The binder covers one continuous patch of the UPF0235 protein SYN_00105, from Syntrophus; the sequence used may be a single domain of it. The patch combines the faces of several strands with the loops beside them, so it offers greasy side chains, charged side chains and exposed backbone close together. The binder is a minibinder of 73 residues, and two of its helices lie against this patch. All structures and outcomes below are computed by a structure prediction model; no experiment has tested them.

Target sequence: MFVIPIQERKNGVSFCVHVLPRSAKCALAGAQEGALRIKLTAPPVDGKANDECLEFLAGILGVKKGQMDIISGHTSRRKIVQIMNVPREPLENRLSTLLQDKLSGKDGRKDTASGRKA

Starting binder sequence: GEEESEEELYQRFMQGFMRAILEMYDEMERRAKRSGRRGFRNPRDRAEFDRAFERAFEEFERRFERELRRRRS

Modelled complex:
């Protein structure tokens, strides 16, 4: 599974996001060019897009917004996000699952097939 | 033969770049702390670092594009 580089920090992690602004809704849009791609509804100016970015990430990653900060790229589509007090591996695993679910959702397997469906 | 995709190559370059940028951020935070400043909680220092990050990223992308062209030729 292809995942973005996540840098371990003293008490947390950092990684790069690429904001796709002025979208119809907030959504995870994949991972490319070493960054997590995120659709946001706000324009790319610092106040609203930054708040929306952190709220969205907190929700999908299961962390509190208060653990998060943007350490660089406050007025840029490319931002470096820091999340304090989380270990790297569980976060990587969560992201891998989220990205995999976005790609795969087509398995219609049913439990009634005791023998597996080919 | 089988070779690294352009995306995989970018990922490797980006990983090294991110590590270098974060080491620079940490060093600047340490120096600010020793001087009694509040580190990157100071908006001026944050804006300065943002500009440095933007310039470094543009240079990184130019270097990556040159390497990509070299592989294609």
């Amino acid at each position: 599974m292809f995942v973005i580089p996540i840098q371990e920090r003293k008490n947390g992690v950092s990684f790069c996001v690429h904001v796709l602004p002025r979208s119809a809704k907030c959504a995870l849009a994949g991972a490319q060019e070493g960054a997590l791609r995120i659709k946001l509804t706000a324009p790319p100016v610092d106040g609203k897009a930054n708040d929306e970015c952190l709220e969205f990430l907190a929700g999908i990653l299961g962390v509190k917004k208060g653990q998060m900060d943007i350490i660089s790229g406050h007025t840029s589509r490319r931002k470096i996000v820091q999340i304090m007090n989380v270990p790297r591996e569980p976060l990587e695993n969560r992201l891998s699952t989220l990205l995999q679910d976005k790609l795969s959702g087509k398995d219609g397997r049913k439990d009634t097939a005791s023998g597996r469906k080919a | 033969g089988e070779e690294e995709s352009e995306e995989e190559l970018y990922q490797r370059f980006m990983q090294g770049f991110m590590r270098a940028i974060l080491e620079m951020y940490d060093e600047m935070e340490r120096r600010a702390k020793r001087s009694g400043r509040r580190g990157f909680r100071n908006p001026r220092d944050r804006a300065e670092f943002d500009r440095a990050f933007e310039r470094a990223f543009e240079e990184f992308e130019r270097r990556f594009e040159r390497e990509l062209r070299r592989r294609r030729s």

On the target, the strands contribute Gln7, Arg9, Ser14, Phe15, Cys16, Ile71, Ser72, Arg78 and Ile80, among others. The loops contribute Pro5, Gly34, Gly73, His74 and Ser76, with Glu33 at one edge.

In the starting design, helix 1 of the binder lays Met14, Met18, Ile21, Leu22 and Tyr25 along the strands, while its Asp26 forms a salt bridge with the target's Arg9. Helix 2 brings Phe49, Asp50, Phe53, Glu54 and Phe57 to the stretch from Ser72 to Ile80. This design is the first reference. Each variant is compared with the reference of the moment, and a variant predicted to bind better takes its place.

## Trial 1: Leu22 to Met, Glu61 to Phe

State whether the paired substitutions Leu22 to Met and Glu61 to Phe are favourable or unfavourable for predicted binding.

Result: Unfavourable; the variant is predicted to bind less well, and the reference stays. In the reference, Leu22 on helix 1 rests against the target's Gln7, Arg9 and Ser14. Glu61 on helix 2 forms a salt bridge with Arg78, although it also sits near the like charge of Glu33. The model gives no trustworthy placement for the variant, so its new contacts cannot be read. One likely cost is the salt bridge, since phenylalanine carries no charge, but the pair does not show which substitution matters more.

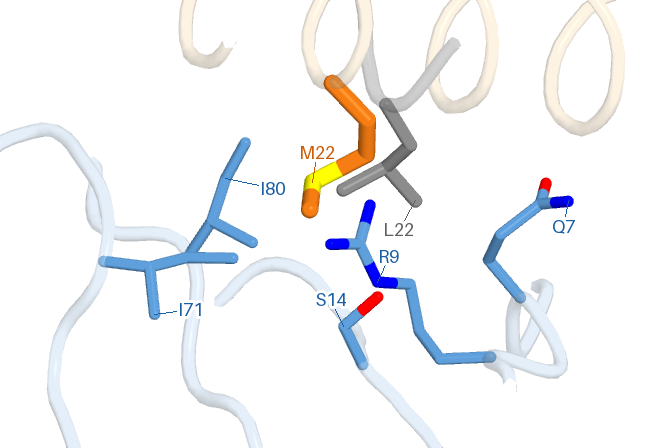
Close-up of Leu22 to Met, with the old side chain gray, the new one orange, and the target's Gln7, Arg9, Ser14, Ile71 and Ile80 blue. These views use one predicted model apiece and draw its polar contacts as dashes; the description keeps to bonds found in a majority of the models.

## Trial 2: Glu7 to Leu

Would one anticipate the Glu7 to Leu variant to bind the target less well than the reference?

Result: Yes, weaker binding is predicted, and the reference is unchanged. Glu7 sits near the start of helix 1, where its side chain hydrogen-bonds to the backbone of the target's Glu33 and lies against Phe2 and Gln32. Leu7 keeps no lasting contact with the target. The probable reason is polarity: a leucine side chain cannot form the hydrogen bond that glutamate makes here. As the only substitution, it carries the whole predicted loss.

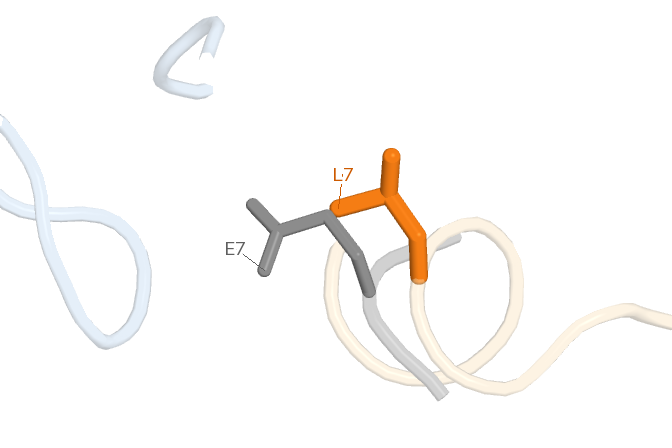
Close-up of Glu7 to Leu, with the old binder laid onto the new pose; no target residue is close enough to be drawn.

## Trial 3: Phe53 to His

What does Phe53 to His do to the binder's predicted affinity for the target?

Result: It raises it, and the variant becomes the new reference, carrying His53 forward. Phe53, on helix 2, rests against the target's Ser72 and Ile80. His53 hydrogen-bonds to Ser72 and to the backbone of Arg78, and touches Ser72 and Gly73. On helix 1, Phe17 now reaches Ile80 while Met18 lets go of it. The gain probably reflects polarity: histidine can hydrogen-bond to this polar stretch, and phenylalanine's side chain cannot.

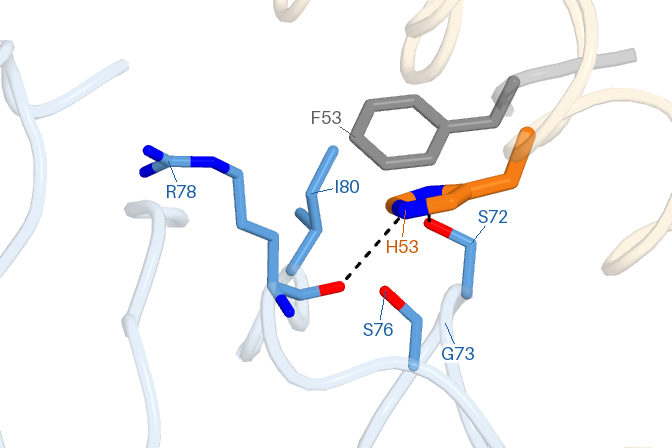
Close-up of Phe53 to His, with the target's Ser72, Gly73, Ser76, Arg78 and Ile80.

## Trial 4: Phe17 to Met, His53 to Asp

If Phe17 to Met and His53 to Asp are introduced together, does predicted binding go down?

Result: Yes, it drops by a wide margin, so His53 and Phe17 stay in the reference. Met17 loses the contact that Phe17 makes with the target's Ile80. Asp53 keeps a hydrogen bond to Ser72 and makes one to the backbone of Gly73, but gives up the bond to the backbone of Arg78. The binder's Asp50 also loses some of its hold on Gly73 and His74. Perhaps the smaller, negatively charged Asp53 fills this spot less well than histidine, though the two substitutions cannot be separated.

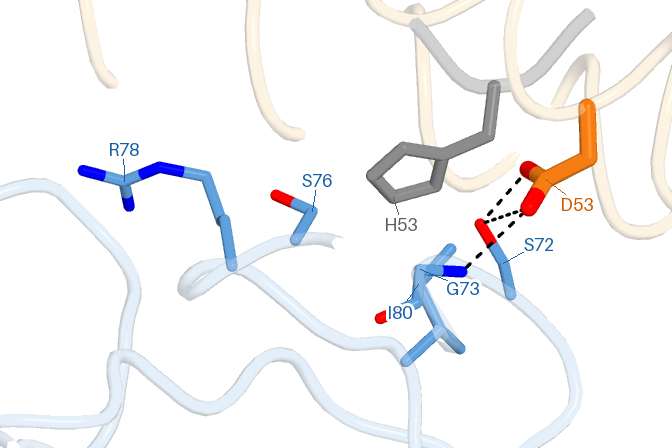
Close-up of His53 to Asp, with the target's Ser72, Gly73, Ser76, Arg78 and Ile80.

## Trial 5: Glu7 to Asn, Tyr25 to Glu

Is the target predicted to be bound less tightly after Glu7 to Asn and Tyr25 to Glu?

Result: Yes, far less tightly, and the reference stands. Before the change, Glu7 hydrogen-bonds to the backbone of the target's Glu33, and Tyr25, further along helix 1, lies against Ile71. No dependable pose is predicted for the variant, so neither new residue can be assigned contacts. A charged glutamate is a poor match for the greasy Ile71, which may account for part of the loss. Position 7 may add to it, since Glu7 to Leu alone is also predicted to be worse.

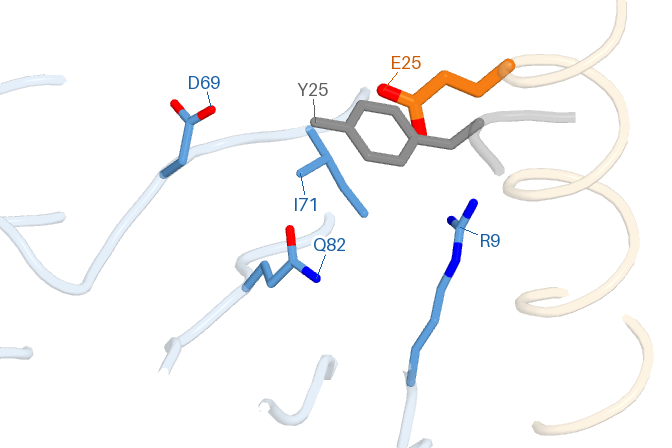
Close-up of Tyr25 to Glu, with the target's Arg9, Asp69, Ile71 and Gln82.

## Trial 6: Asp50 to Val, His53 to Gln

For predicted binding to the target, is the variant with Asp50 to Val and His53 to Gln an upgrade or a downgrade?

Result: A downgrade, and a large one; the reference keeps both original residues. Asp50 and His53 are neighbours on helix 2. Asp50 hydrogen-bonds to the backbone of the target's Gly73 and His74 and to the His74 side chain, while His53 bonds to Ser72 and to the backbone of Arg78. The variant's pose is too uncertain to show what replaces them. Valine's side chain cannot hydrogen-bond, so losing the Asp50 network is a plausible cause, but the share due to Gln53 is unknown.

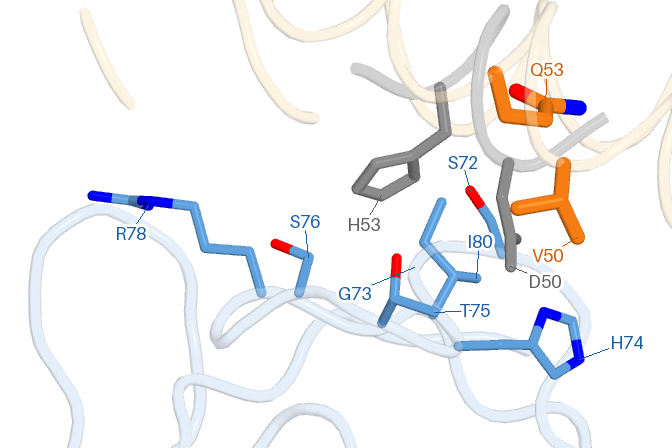
Close-up of His53 to Gln and Asp50 to Val, with the target's Ser72, Gly73, His74, Thr75, Ser76, Arg78 and Ile80.

## Trial 7: Phe49 to Ile, Glu65 to Arg

State whether Phe49 to Ile together with Glu65 to Arg is favourable or unfavourable for predicted binding.

Result: Favourable; the variant is predicted to bind better and becomes the reference, with Ile49 and Arg65 carried forward. Phe49, on helix 2, rests against the target's Ile71 and Ser72, and Ile49 keeps only Ser72. Residue 65, near the far end of the same helix, has no lasting contact with the target in either form. Elsewhere, Met18 gains contacts with Pro5 and Gln7. These shifts do not clearly explain the improvement, and the pair does not show which substitution brings it.

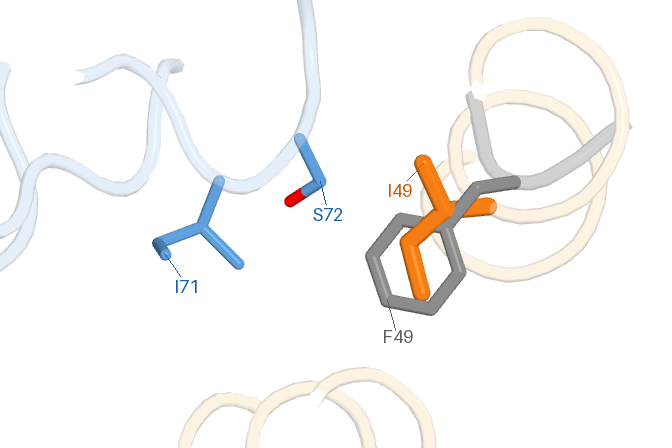
Close-up of Phe49 to Ile, with the target's Ile71 and Ser72.

## Trial 8: Gln15 to Ala, His53 to Ser

Would one anticipate the variant with Gln15 to Ala and His53 to Ser to bind the target less well than the reference?

Result: No, comparable binding is predicted, and the reference is retained. Gln15, on helix 1, lies against the target's Pro5; the shorter Ala15 only grazes Pro5 and Gln7. Ser53 keeps the hydrogen bond to Ser72 but loses His53's contact with Gly73 and its bond to the backbone of Arg78. Glu7 gains Phe2, while Met18 loses Pro5. Serine is small but still polar, which may be why one hydrogen bond survives. The contacts alone do not explain why the overall prediction holds level.

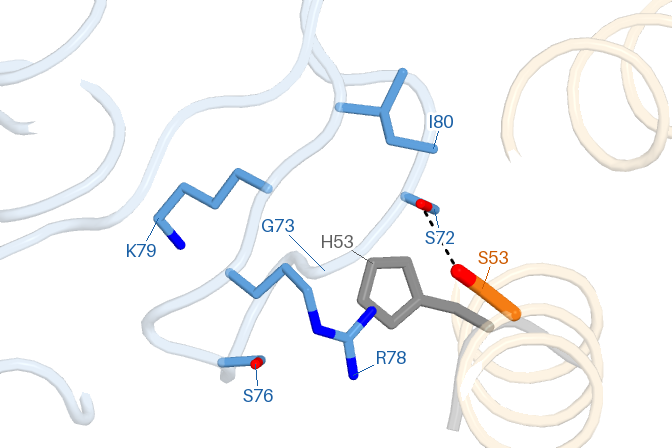
Close-up of His53 to Ser, with the target's Ser72, Gly73, Ser76, Arg78, Lys79 and Ile80.

## Trial 9: Asp50 to Glu

What does Asp50 to Glu do to the binder's predicted affinity for the target?

Result: It lowers it, so Asp50 remains in the reference. Glu50 keeps the hydrogen bonds to the backbone of the target's Gly73 and His74 and to the His74 side chain, and it also touches Ser72. Yet Ile49 next door loses its own contact with Ser72. The charge is the same and only the length differs, so the longer side chain may crowd its neighbour. This variant isolates the position: keeping the hydrogen bonds is not enough to keep the predicted affinity.

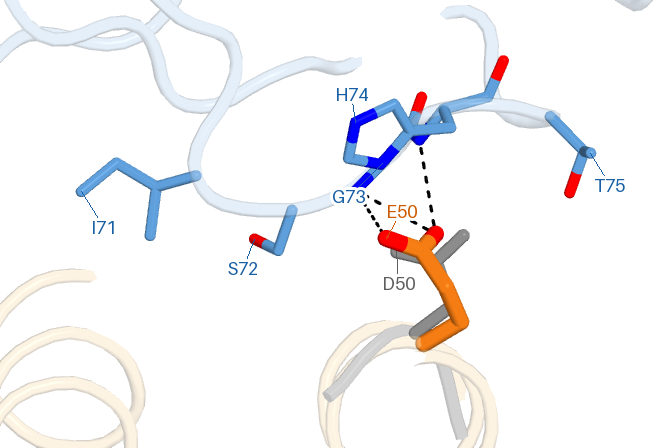
Close-up of Asp50 to Glu, with the target's Ile71, Ser72, Gly73, His74 and Thr75.

## Trial 10: Met18 to Leu

If Met18 to Leu is introduced, does predicted binding go down?

Result: No, it holds steady, and the reference keeps Met18. In the middle of helix 1, Met18 touches the target's Pro5, Gln7, Phe15, Cys16 and Ile80. Leu18 keeps Gln7, Phe15 and Ile80, gives up Pro5 and Cys16, and adds Ser14. Both side chains are greasy and of similar size, which probably explains why one stands in for the other.

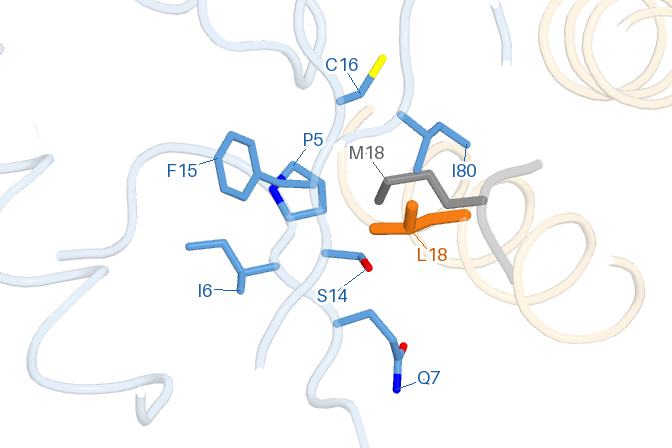
Close-up of Met18 to Leu, with the target's Pro5, Ile6, Gln7, Ser14, Phe15, Cys16 and Ile80.

## Trial 11: Asp26 to Gln, Ile49 to Val

Is the target predicted to be bound less tightly after Asp26 to Gln and Ile49 to Val?

Result: Yes, much less tightly, and the reference does not change. Asp26, on helix 1, forms a salt bridge with the target's Arg9; Gln26 merely comes near that arginine. Val49 still rests against Ser72, as Ile49 does, while Leu22 loses Ser14. The lost charge pairing is the likeliest cause, since glutamine is neutral. Still, the substitutions come together, so a cost from Val49 cannot be excluded.

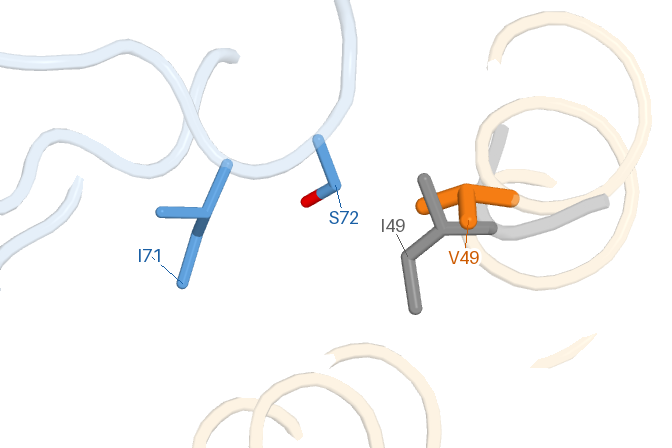
Close-up of Ile49 to Val, with the target's Ile71 and Ser72.

## Trial 12: Tyr10 to Gly, Gln15 to Ala

For predicted binding to the target, is the variant with Tyr10 to Gly and Gln15 to Ala an upgrade or a downgrade?

Result: An upgrade; it becomes the reference, and Gly10 and Ala15 are carried forward. On helix 1, Tyr10 lies against the target's Glu33, whereas Gly10 has almost no contact with it. Phe64, on helix 2, now rests against Glu33 instead. Ala15 touches Pro5, as Gln15 does, and its backbone hydrogen-bonds to Gln7. Removing the bulky tyrosine may make room for Phe64. The pair does not divide the credit, though Gln15 to Ala with His53 to Ser earlier gives no predicted gain.

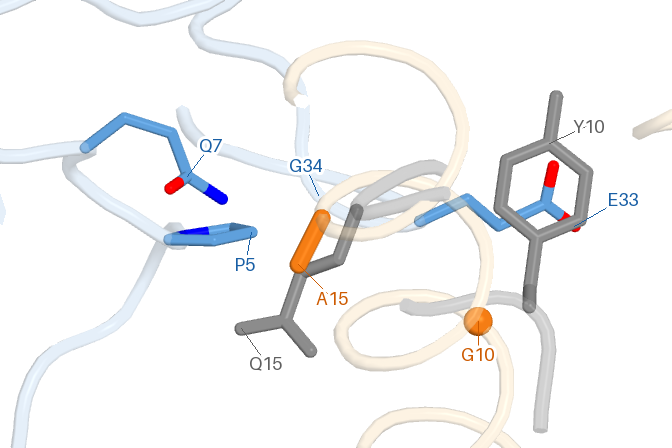
Close-up of Gln15 to Ala and Tyr10 to Gly, with the target's Pro5, Gln7, Glu33 and Gly34.

## Trial 13: Met18 to Ala

State whether Met18 to Ala is favourable or unfavourable for predicted binding.

Result: Neither; it looks neutral, and Met18 stays in the reference. Ala18 keeps only Gln7 of the five target residues that Met18 touches, losing Pro5, Phe15, Cys16 and Ile80. In exchange, the binder's Phe17 reaches Cys16 and His53 reaches Lys79. Alanine is much smaller, so fewer contacts are expected, and the new ones nearby may offset part of the loss.

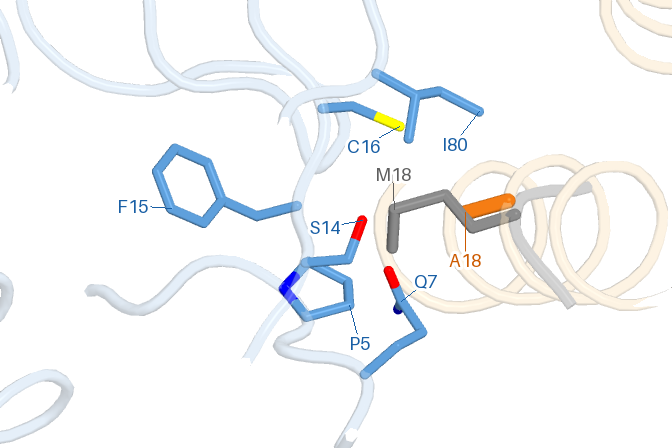
Close-up of Met18 to Ala, with the target's Pro5, Gln7, Ser14, Phe15, Cys16 and Ile80.

## Trial 14: Gln11 to Gly

Would one anticipate the Gln11 to Gly variant to bind the target less well than the reference?

Result: No, comparable binding is predicted, and Gln11 remains. Its side chain, on helix 1, hydrogen-bonds to the backbone of the target's Val3 and lies against Pro5. Glycine has no side chain to do either, and Gly11 only skims Pro5 and Gly34. The contacts suggest a loss that the prediction does not show, so this hydrogen bond appears to contribute little.

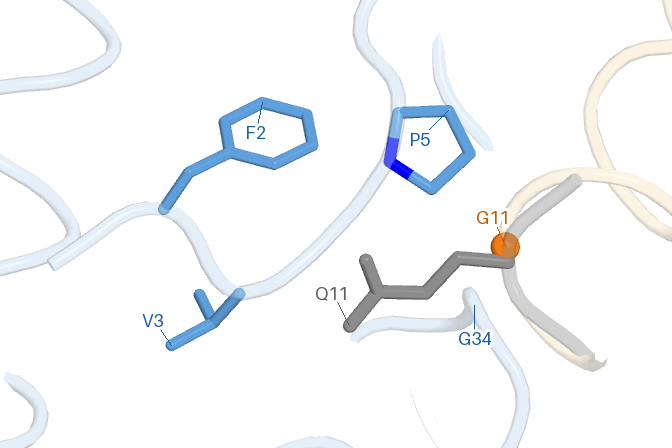
Close-up of Gln11 to Gly, with the target's Phe2, Val3, Pro5 and Gly34.

## Trial 15: Leu22 to Pro, Phe57 to Leu

What do Leu22 to Pro and Phe57 to Leu together do to the binder's predicted affinity for the target?

Result: They lower it sharply, so the reference keeps Leu22 and Phe57. Leu22 touches the target's Gln7, Arg9, Ser14 and Ile71, and Pro22 keeps only Arg9 and Ile71. Leu57, on helix 2, still rests against Arg78, as Phe57 does. Met18, Tyr25 and His53 each pick up a new contact, with Ser14, Asp69 and Lys79 in turn, while Met18 loses Pro5. Proline fits poorly inside a helix, which is the likeliest source of the damage, although Leu57 may share in it.

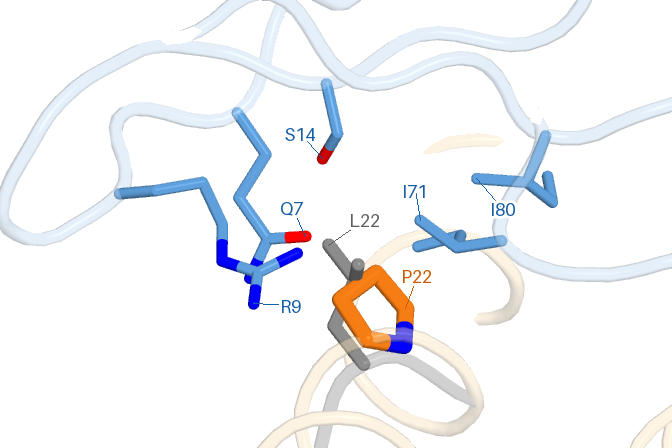
Close-up of Leu22 to Pro, with the target's Gln7, Arg9, Ser14, Ile71 and Ile80.

## Trial 16: Phe64 to Tyr

If Phe64 to Tyr is introduced, does predicted binding go down?

Result: No, it holds steady, and the reference keeps Phe64. Near the end of helix 2, Phe64 lies against the target's Glu33. Tyr64 does the same and adds a hydrogen bond to that residue. The two side chains share an aromatic ring and nearly the same size, which fits the level outcome; the extra hydrogen bond brings no predicted gain.

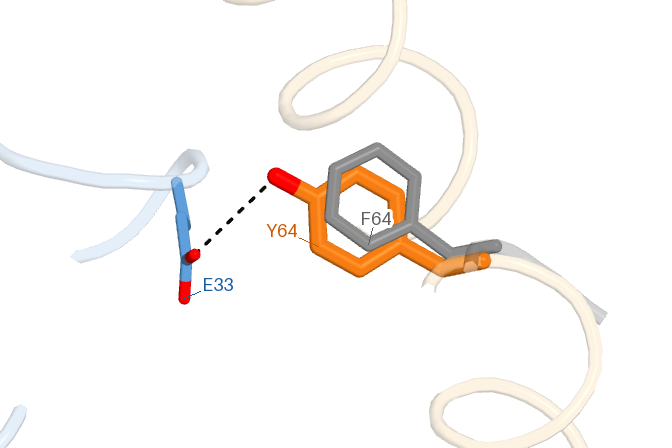
Close-up of Phe64 to Tyr, with the target's Glu33.

## Trial 17: Gly16 to Ala, Glu58 to Ala

Is the target predicted to be bound less tightly after Gly16 to Ala and Glu58 to Ala?

Result: No, about equally tightly, and the reference stands. Gly16 on helix 1 and Glu58 on helix 2 have no lasting contact with the target, and neither do the alanines that replace them. With nothing at the interface gained or lost, a neutral prediction is unsurprising.

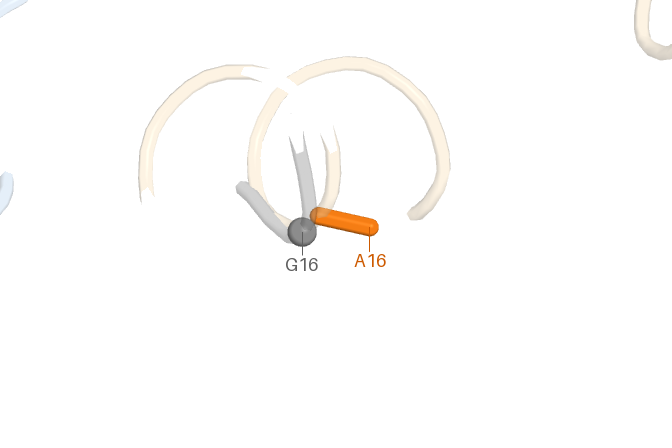
Close-up of Gly16 to Ala; no target residue is close enough to be drawn.

## Trial 18: Met18 to Ala, Glu58 to Ala

For predicted binding to the target, is the variant with Met18 to Ala and Glu58 to Ala an upgrade or a downgrade?

Result: Neither; it is a sideways move, and the reference is kept. Ala18 again holds only the target's Gln7, while Phe17 gains Cys16 and His53 gains Lys79, just as when Met18 to Ala is made alone. Residue 58 touches nothing on the target before or after. The likely reading is that Glu58 matters little here and that position 18 tolerates a smaller side chain.

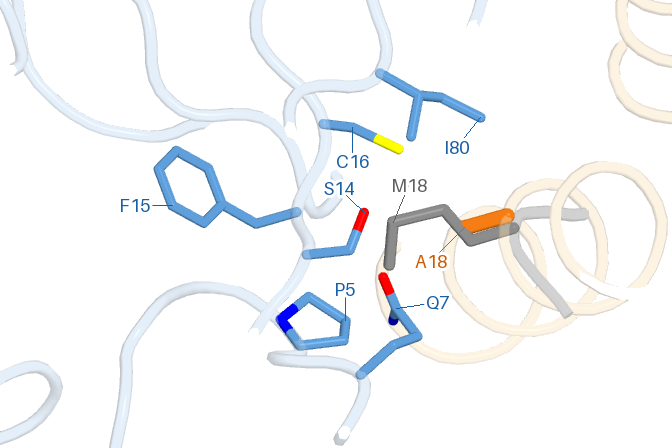
Close-up of Met18 to Ala, with the target's Pro5, Gln7, Ser14, Phe15, Cys16 and Ile80.

## What this target wants from a binder

The best design overall is the reference set in Trial 12. It differs from the start by Tyr10 to Gly, Gln15 to Ala, Phe49 to Ile, Phe53 to His and Glu65 to Arg, and it is predicted to bind far better than the starting design.

Final binder sequence: GEEESEEELGQRFMAGFMRAILEMYDEMERRAKRSGRRGFRNPRDRAEIDRAHERAFEEFERRFRRELRRRRS

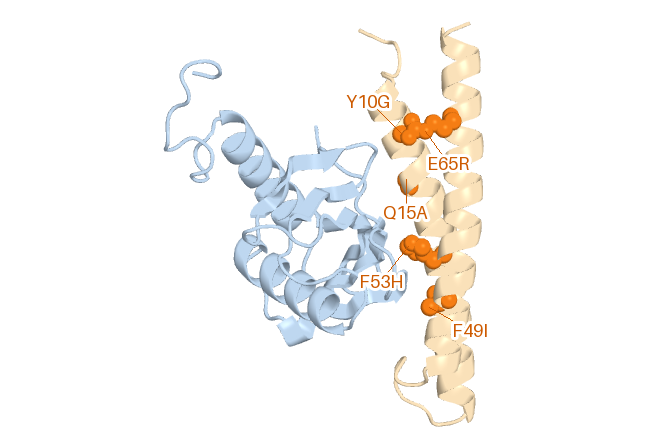
The whole final complex, with the target pale blue, the binder pale orange, and the side chains that differ from the start shown as orange spheres.

The predictions favour short, exact polar contacts where the target exposes backbone. Position 50 wants aspartate, facing Gly73 and His74: glutamate alone is worse, and valine is far worse in a pair. Position 7 wants glutamate, facing the backbone of Glu33: leucine alone is worse, and asparagine appears only in a pair that fails badly. At position 53, histidine beats phenylalanine beside Ser72 and Arg78. Serine holds level in a pair, while aspartate and glutamine appear only in pairs predicted to be far worse.

On the strands, the predictions favour leucine at 22 and tyrosine at 25, with aspartate at 26 to pair with Arg9. The evidence for all three comes from paired substitutions, so it is suggestive rather than settled. Position 18 is forgiving, since methionine, leucine and alanine come out alike. So are position 11, where glycine matches glutamine, and position 64, where tyrosine matches phenylalanine. Isoleucine at 49 and the small residues at 10 and 15 belong to improved designs, but their separate shares are unknown.

What the predictions advise against is a greasy side chain at 7, a longer acid at 50 and, with less certainty, proline at 22, a charge facing Ile71, or the loss of the charge facing Arg9. They also caution against counting contacts: some variants lose several and hold level, while Glu50 keeps its hydrogen bonds and still falls behind.